# How an antibody meets a halobacterial output domain

The starting design is an antibody Fv, with a heavy chain (HC) and a light chain (LC), modelled against a patch of short helices and loops. Its target is a halobacterial output domain-containing protein from Halopelagius, possibly just one domain of it.

Target sequence: MESNESPHNRYEVGDEEATVAVVTAVAQEEGRDPLDLPPLYGTIDPDVLEAVARSEVGDEYWVAFSYCGYRVEVKSTGTVTVTP

Starting design: VH: EVQLVESGGGLVQPGGSLRLSCAASGFTFSDYLMHWVRQAPGKGLEWVASINPEEDFTSYADSVKGRFTISADTSKNTAYLQMNSLRAEDTAVYYCARHMGKGKDPSKEYSGFDYWGQGTLVTVSS VL: DIQMTQSPSSLSASVGDRVTITCRASQSILDFLAWYQQKPGKAPKLLIYSASSLQSGVPSRFSGSRSGTDFTLTISSLQPEDFATYYCQQHLSPPTFGQGTKVEIK

Predicted complex (target, then binder):
Amino acid sequence: MESNESPHNRYEVGDEEATVAVVTAVAQEEGRDPLDLPPLYGTIDPDVLEAVARSEVGDEYWVAFSYCGYRVEVKSTGTVTVTP
Amino acid sequence: EVQLVESGGGLVQPGGSLRLSCAASGFTFSDYLMHWVRQAPGKGLEWVASINPEEDFTSYADSVKGRFTISADTSKNTAYLQMNSLRAEDTAVYYCARHMGKGKDPSKEYSGFDYWGQGTLVTVSS
Amino acid sequence: DIQMTQSPSSLSASVGDRVTITCRASQSILDFLAWYQQKPGKAPKLLIYSASSLQSGVPSRFSGSRSGTDFTLTISSLQPEDFATYYCQQHLSPPTFGQGTKVEIK
């Protein structure tokens, strides 16, 4: 099985809060400083993001939303996907 | 000149309701997040609620969820805070504040609350 | 919630003193930190944004810095008009404030 390392649009929450992960992922896609982006909590409830990212339920699920002109998906696996 | 003017404070009994207004001028209202921040007498600052008028998206502190509703009327450049089921611990000066942002200037950053109103006092007492 | 632990709660200082106030975030907030000054009966006033950037019209004796999750506000030479209460605030997530630091005349 090949290791899947997404070069441009796939990120991980890791040990960070989901908000930090999303903001830094979108900033990286924009090629800009995170402070150049509007506040994420003006677009989606951060408690929803954190609940999904920290979930331990069996089946994979996600939340998707628009932020800074991107479609952002945060999966229960901790994966953040940022698509133009 | 950017101005924020709060109104609607007053004395109310526990369980009562009040509606606060924040009239904004001097900027394109829909381009900025707006916040309500409160300060109980002799205490520190506590964020209450935010609205993104462009997306009509709202967020709330846990202490007020289900009781308070933030809204905005972009045609009047005004944010509102509807406060229901008021409790003694809601007694505070309520400020509205603007989140610093770009507006139409791409060189500005989104950081901090750069303009505040002078506040309106809400007292919840029997 | 991201907690901001501000210290000290109060301090006494003389005009001309160097004053340092610290905030620690409970997790990484990058540079999403602001400092405010509040005088009695007045609204807070933004001093520092983006952890270290000086807001327009704020005297250069004020400065801010970050080391990891530790943030510092410094007043290099305290002036009479600087006696006030100071708050830090993170705004990476729904905003939270430190509990405040009252700077009093010695």
């Amino acid at each position: 099985m090949e290791s899947n390392e997404s070069p441009h649009n796939r990120y991980e929450v890791g040990d960070e809060e989901a908000t930090v992960a999303v903001v830094t992922a979108v900033a990286q896609e924009e090629g800009r400083d995170p402070l150049d982006l509007p506040p994420l909590y003006g677009t989606i409830d951060p408690d929803v993001l954190e609940a999904v990212a920290r979930s331990e339920v069996g089946d994979e699920y996600w939340v998707a939303f628009s932020y800074c002109g991107y479609r952002v998906e945060v999966k229960s696996t901790g994966t953040v996907t940022v698509t133009p | 000149e950017v101005q924020l003017v709060e109104s609607g404070g007053g004395l109310v009994q526990p369980g009562g309701s009040l509606r606060l207004s924040c009239a904004a001028s001097g900027f394109t209202f829909s381009d900025y997040l707006m916040h309500w921040v409160r300060q109980a007498p002799g205490k520190g600052l506590e964020w209450v609620a935010s609205i993104n008028p462009e997306e009509d998206f709202t967020s709330y502190a846990d202490s007020v969820k289900g009781r308070f509703t933030i809204s905005a009327d972009t045609s009047k450049n005004t944010a509102y805070l509807q406060m229901n089921s008021l409790r003694a611990e809601d007694t505070a000066v309520y400020y509205c504040a603007r989140h610093m942002g770009k507006g139409k200037d791409p060189s500005k950053e989104y950081s901090g609350f750069d303009y505040w109103g002078q506040g309106t006092l809400v007292t919840v007492s029997s | 919630d991201i907690q901001m632990t501000q210290s000290p709660s109060s301090l006494s200082a003389s005009v001309g003193d160097r004053v340092t106030i610290t905030c620690r975030a409970s997790q990484s907030i990058l540079d999403f930190l602001a400092w405010y000054q509040q005088k009695p009966g007045k609204a807070p006033k933004l001093l520092i944004y983006s952890a270290s950037s000086l807001q327009s019209g704020v005297p250069s004796r004020f400065s801010g810095s970050r080391s990891g999750t530790d943030f510092t506000l410094t007043i290099s030479s305290l002036q009479p008009e600087d006696f006030a209460t100071y708050y830090c605030q993170q705004h990476l997530s729904p905003p939270t404030f430190g509990q405040g630091t009252k700077v009093e005349i010695k």

Numbering runs sequentially along each chain, without an antibody scheme. The HC loops cover the target from L35 to D45, while the LC reaches target E17, T19, V20, P34, L35 and P46. Both chains touch target Y41. Every structure and effect described here is a model's prediction, untested in the lab.

## The LC edge and the surroundings of target Y41

LC D31, in CDR-L1, only grazes target L35. What does D to Y at position 31 do? The edit is predicted to be very harmful, leaving no reliable placement on the target. A bulky ring may not fit here, though there are no contacts to confirm it.

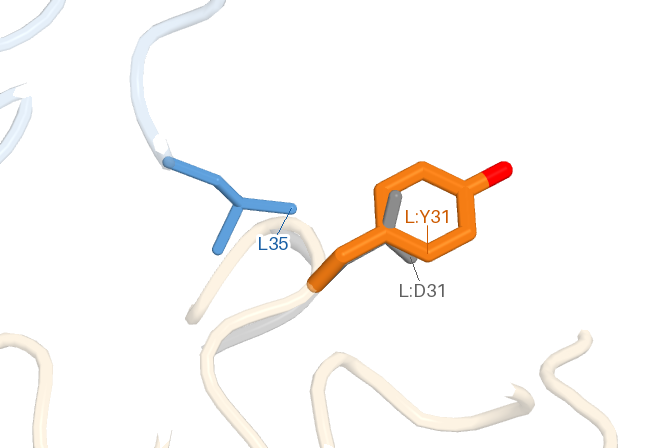
D to Y at LC position 31 near target L35, with the old side chain in gray, the new one in orange and the target's residues in blue. Only one of the repeated predictions is pictured each time, with dashes for its possible hydrogen bonds; the text counts only contacts that most of the models share.

How about S to R at HC position 50, where the CDR-H2 serine lightly brushes target Y41? The prediction is strongly harmful, and the complex has no convincing arrangement. A long, charged arginine probably crowds the space beside the tyrosine.

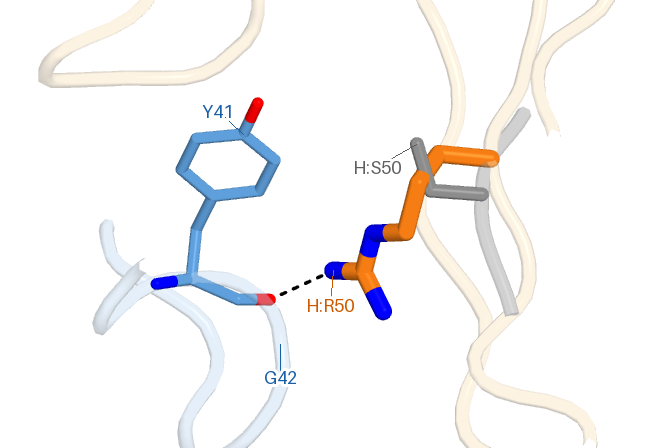
S to R at HC position 50, with target Y41 and G42.

HC S59 and LC S93 also make faint contact with target Y41. What if S to K at HC position 59 comes with S to F at LC position 93? Together they are predicted to be very harmful, and the variant cannot be placed with confidence. Crowding is again plausible, but either edit could be responsible. The starting design stays.

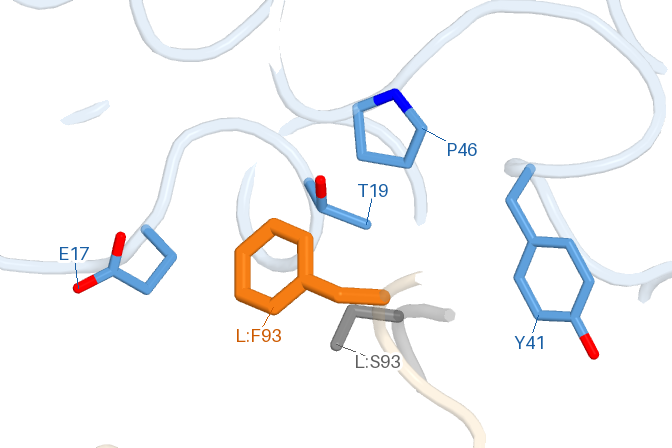
S to F at LC position 93, with target E17, T19, Y41 and P46.

## CDR-H3 and the target's proline pair

Neither HC G101 nor HC G103 holds a steady contact with the target. What comes of G to W at position 101 with G to K at position 103? The pair is predicted to be helpful, and this variant becomes the best design so far.

HC W101 lies against target P38, P39, G42 and T43. HC K103 forms a salt bridge with target D36, although it also approaches the positive target R32. Two like-charge pairings disappear, HC K102 with target R32 and HC E109 with target D36, as does a backbone hydrogen bond between HC Y110 and target L35. Aromatic rings stack well on prolines and lysine complements aspartate, so both edits may contribute.

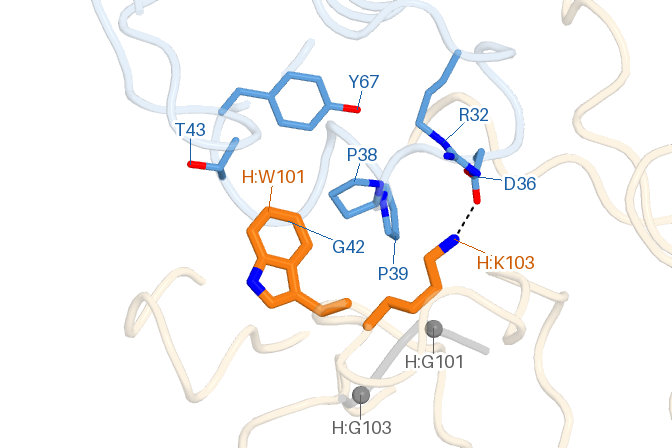
G to W at HC position 101 and G to K at HC position 103, with the old binder laid onto the new pose near target R32, D36, P38, P39, G42 and T43.

HC H99 rests on target P39 and hydrogen-bonds to target Y41, close to the patch covered by HC W101. What happens with H to D at position 99 and W to P at position 101? This is predicted to be severely harmful, with no dependable pose. Removing two contacting rings, while proline constrains the loop, probably undoes the fit. Both edits are dropped.

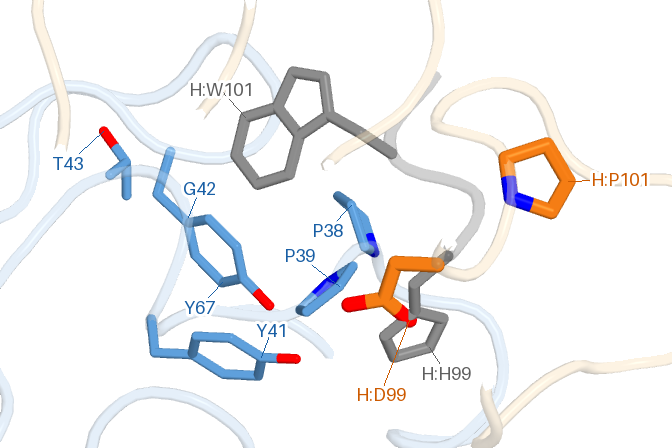
H to D at HC position 99 and W to P at HC position 101, laid onto the earlier design's pose beside target P38, P39, Y41, G42 and T43.

HC Y110 lines target D36, L37 and P38, and LC L92 leans on target T19. How does Y to W at HC position 110 fare alongside L to V at LC position 92? The combination is predicted to be very harmful and is left behind. No trustworthy pose emerges to show whether the larger ring, the shorter valine or both are at fault.

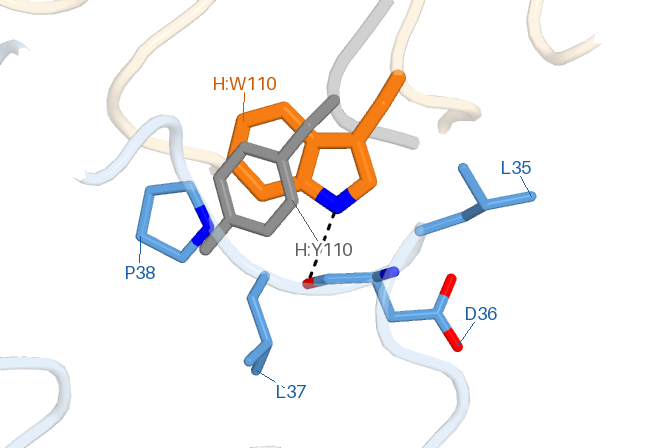
Y to W at HC position 110, with target L35, D36, L37 and P38.

What about M to L at HC position 100, where methionine hardly reaches target P39? This edit is predicted to be helpful and joins the best design so far. Leucine touches that proline just as faintly, so the contacts do not explain the gain. Its less flexible side chain might help settle the loop.

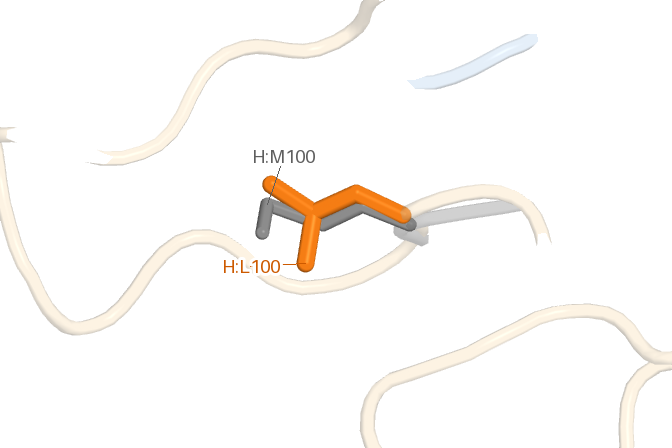
M to L at HC position 100, with no target residue near enough to be drawn.

## CDR-L1 and the loops around target G42

LC S28 skims target V20. Does S to L at position 28 make a difference? It is predicted to be harmless, with essentially no change, and is not carried forward. Leucine only brushes target E16 and V20, probably burying too little surface to matter.

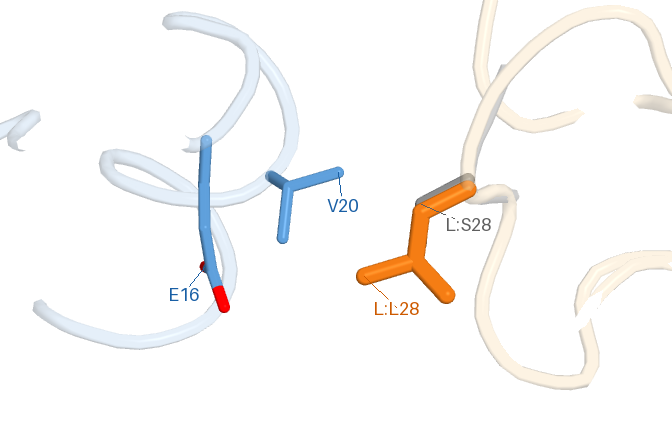
S to L at LC position 28, with target E16 and V20.

HC N52 hydrogen-bonds to the backbone of target G42. What follows from N to G at position 52? The predicted effect is very harmful, so asparagine stays. Glycine makes no lasting contact, and HC F57 and W101 both lose target T43. HC F57 picks up target Y41, while LC D1 nears the similarly charged target D47. The hydrogen bond seems to help hold neighbouring residues in position.

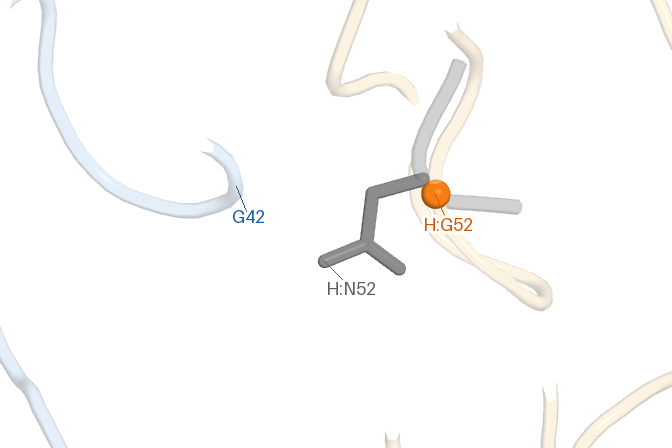
N to G at HC position 52, with target G42.

HC L33, in CDR-H1, now nestles against target P39, Y41 and G42. How does the interface take L to Y at position 33? The swap is predicted to be strongly harmful and is discarded. Of those three contacts, tyrosine keeps only target G42. HC N52 loses its hydrogen bond, and HC W101 loses target G42 and T43, suggesting that the larger ring wedges the surfaces apart.

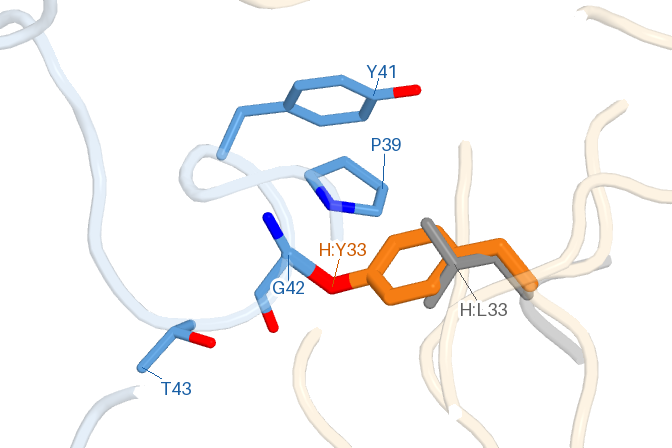
L to Y at HC position 33, with target P39, Y41, G42 and T43.

HC Y110 still lines target D36 through P38, and LC L30 sits against target V20. What of Y to F at HC position 110 together with L to W at LC position 30? This pair is predicted to be harmful, and neither edit is kept.

Phenylalanine retains the tyrosine's contacts, and tryptophan touches target V20 and P34. However, LC F32 loses target V23 and P34, LC S50 loses target L35, and LC D1 approaches target D47. The tryptophan may displace its neighbours, though the missing hydroxyl could matter too.

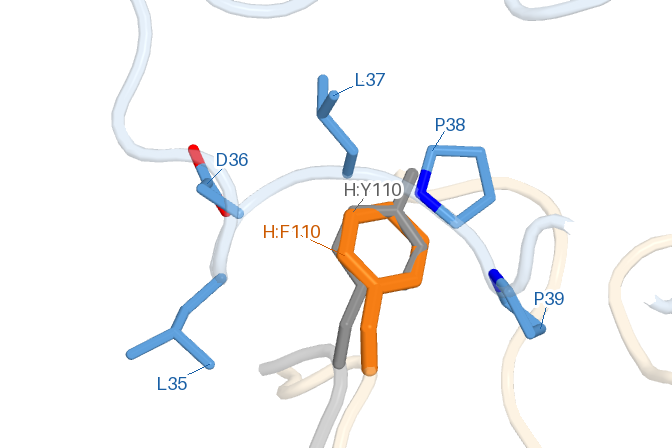
Y to F at HC position 110, with target L35 through P39.

## The target surface from P38 to P46

Back at HC S50, on the fringe of target Y41, what does S to T at position 50 bring? It is predicted to be harmless but no improvement, so serine remains. Threonine makes the same glancing contact. Taken with the arginine variant, this suggests room for an extra methyl group but not for a long, charged chain.

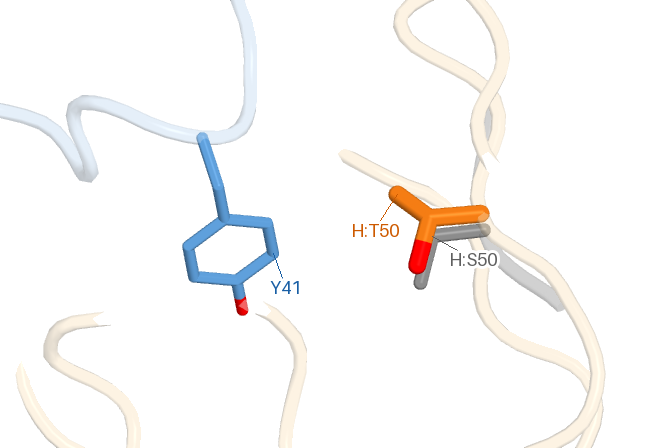
S to T at HC position 50, with target Y41.

HC W101 covers target P38, P39, G42 and T43. What is the effect of W to D at position 101? The edit is predicted to be harmful, and tryptophan is retained. Aspartate only grazes the two prolines. As a lone edit, this supports a role for the tryptophan itself, whose broad face probably suits the uncharged patch better than a short acid does.

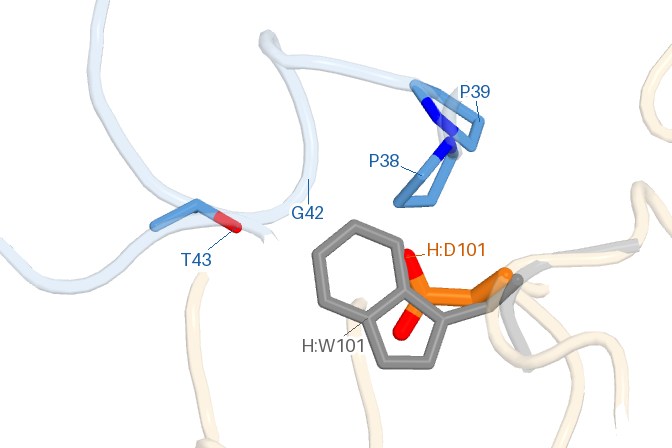
W to D at HC position 101, with target P38, P39, G42 and T43.

Nearby, HC F57 lies across target G42, T43 and I44. How does F to D at position 57 turn out? Here the prediction is very harmful, and the edit is set aside. Aspartate scarcely reaches target G42 and T43, and HC W101 loses target T43. The phenyl ring likely provides a packing surface that a small, water-loving side chain cannot replace.

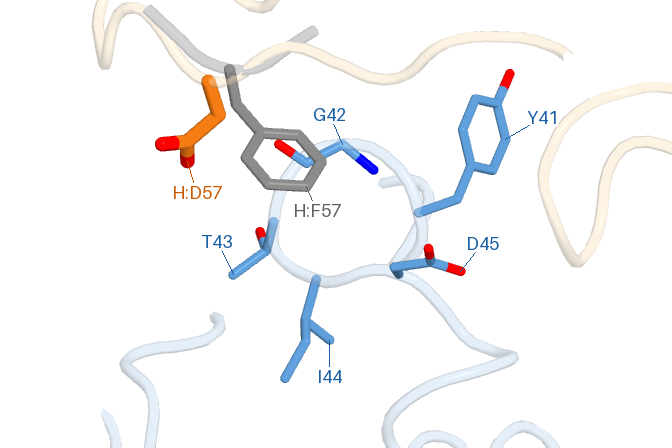
F to D at HC position 57, with target Y41 through D45.

LC P94, in CDR-L3, touches target Y41 and P46. What happens with P to L at position 94? The edit is predicted to be helpful and is kept. Leucine meets the same two residues, while new hydrogen bonds link HC H35 to target Y41 and HC E55 to target T43. LC D1 also comes near target D47, a possible repulsion. Replacing the rigid proline may let both chains settle more favorably.

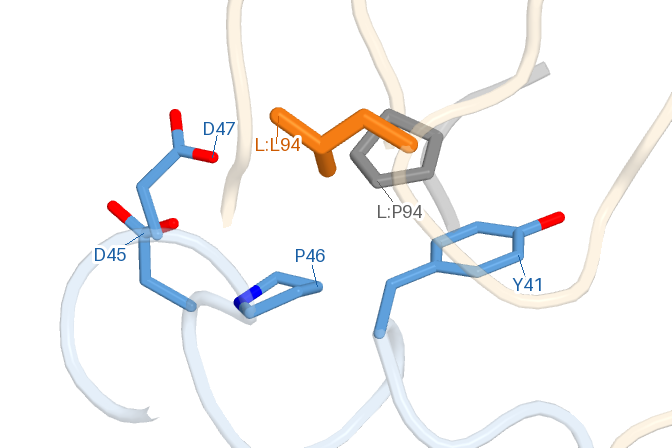
P to L at LC position 94, with target Y41, D45, P46 and D47.

## The whole interface

The best design overall carries M to L at HC position 100, G to W at HC position 101, G to K at HC position 103 and P to L at LC position 94. Together, these edits are predicted to be very helpful relative to the start.

Its sequence: VH: EVQLVESGGGLVQPGGSLRLSCAASGFTFSDYLMHWVRQAPGKGLEWVASINPEEDFTSYADSVKGRFTISADTSKNTAYLQMNSLRAEDTAVYYCARHLWKKKDPSKEYSGFDYWGQGTLVTVSS VL: DIQMTQSPSSLSASVGDRVTITCRASQSILDFLAWYQQKPGKAPKLLIYSASSLQSGVPSRFSGSRSGTDFTLTISSLQPEDFATYYCQQHLSLPTFGQGTKVEIK

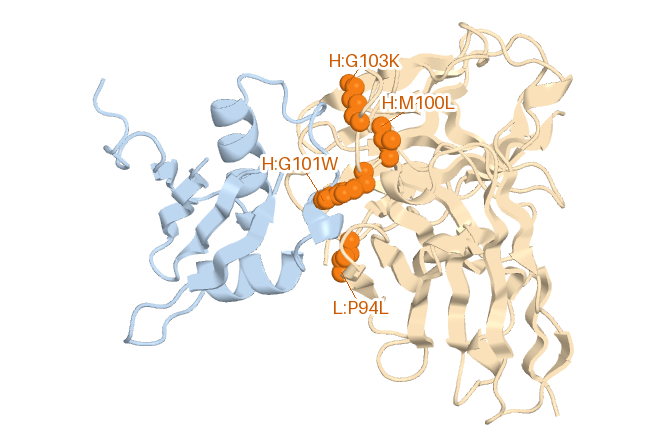
The whole final complex, with the target in pale blue, the binder in pale orange and side chains that differ from the start as orange spheres.

The predictions favor a binder that covers target D36 through I44 with rings: tyrosine at HC 110, tryptophan at HC 101 and phenylalanine at HC 57. Around target Y41, the favored design has hydrogen-bonding histidines at HC 35 and 99, leucines at HC 33 and LC 94, and a small residue at HC 50. Asparagine at HC 52 holds the backbone of target G42. Lysine at HC 103 pairs with target D36, although that edit is never tried alone, and leucine is preferred to methionine at HC 100 despite little contact.

The predictions argue against replacing the rings at HC 57 or 101 with aspartate, removing the side chain of HC N52, or putting large residues at HC 33, HC 50 or LC 31. This target appears to reward a broad aromatic face over its proline pair, provided the close fit around its Y41 and G42 is preserved.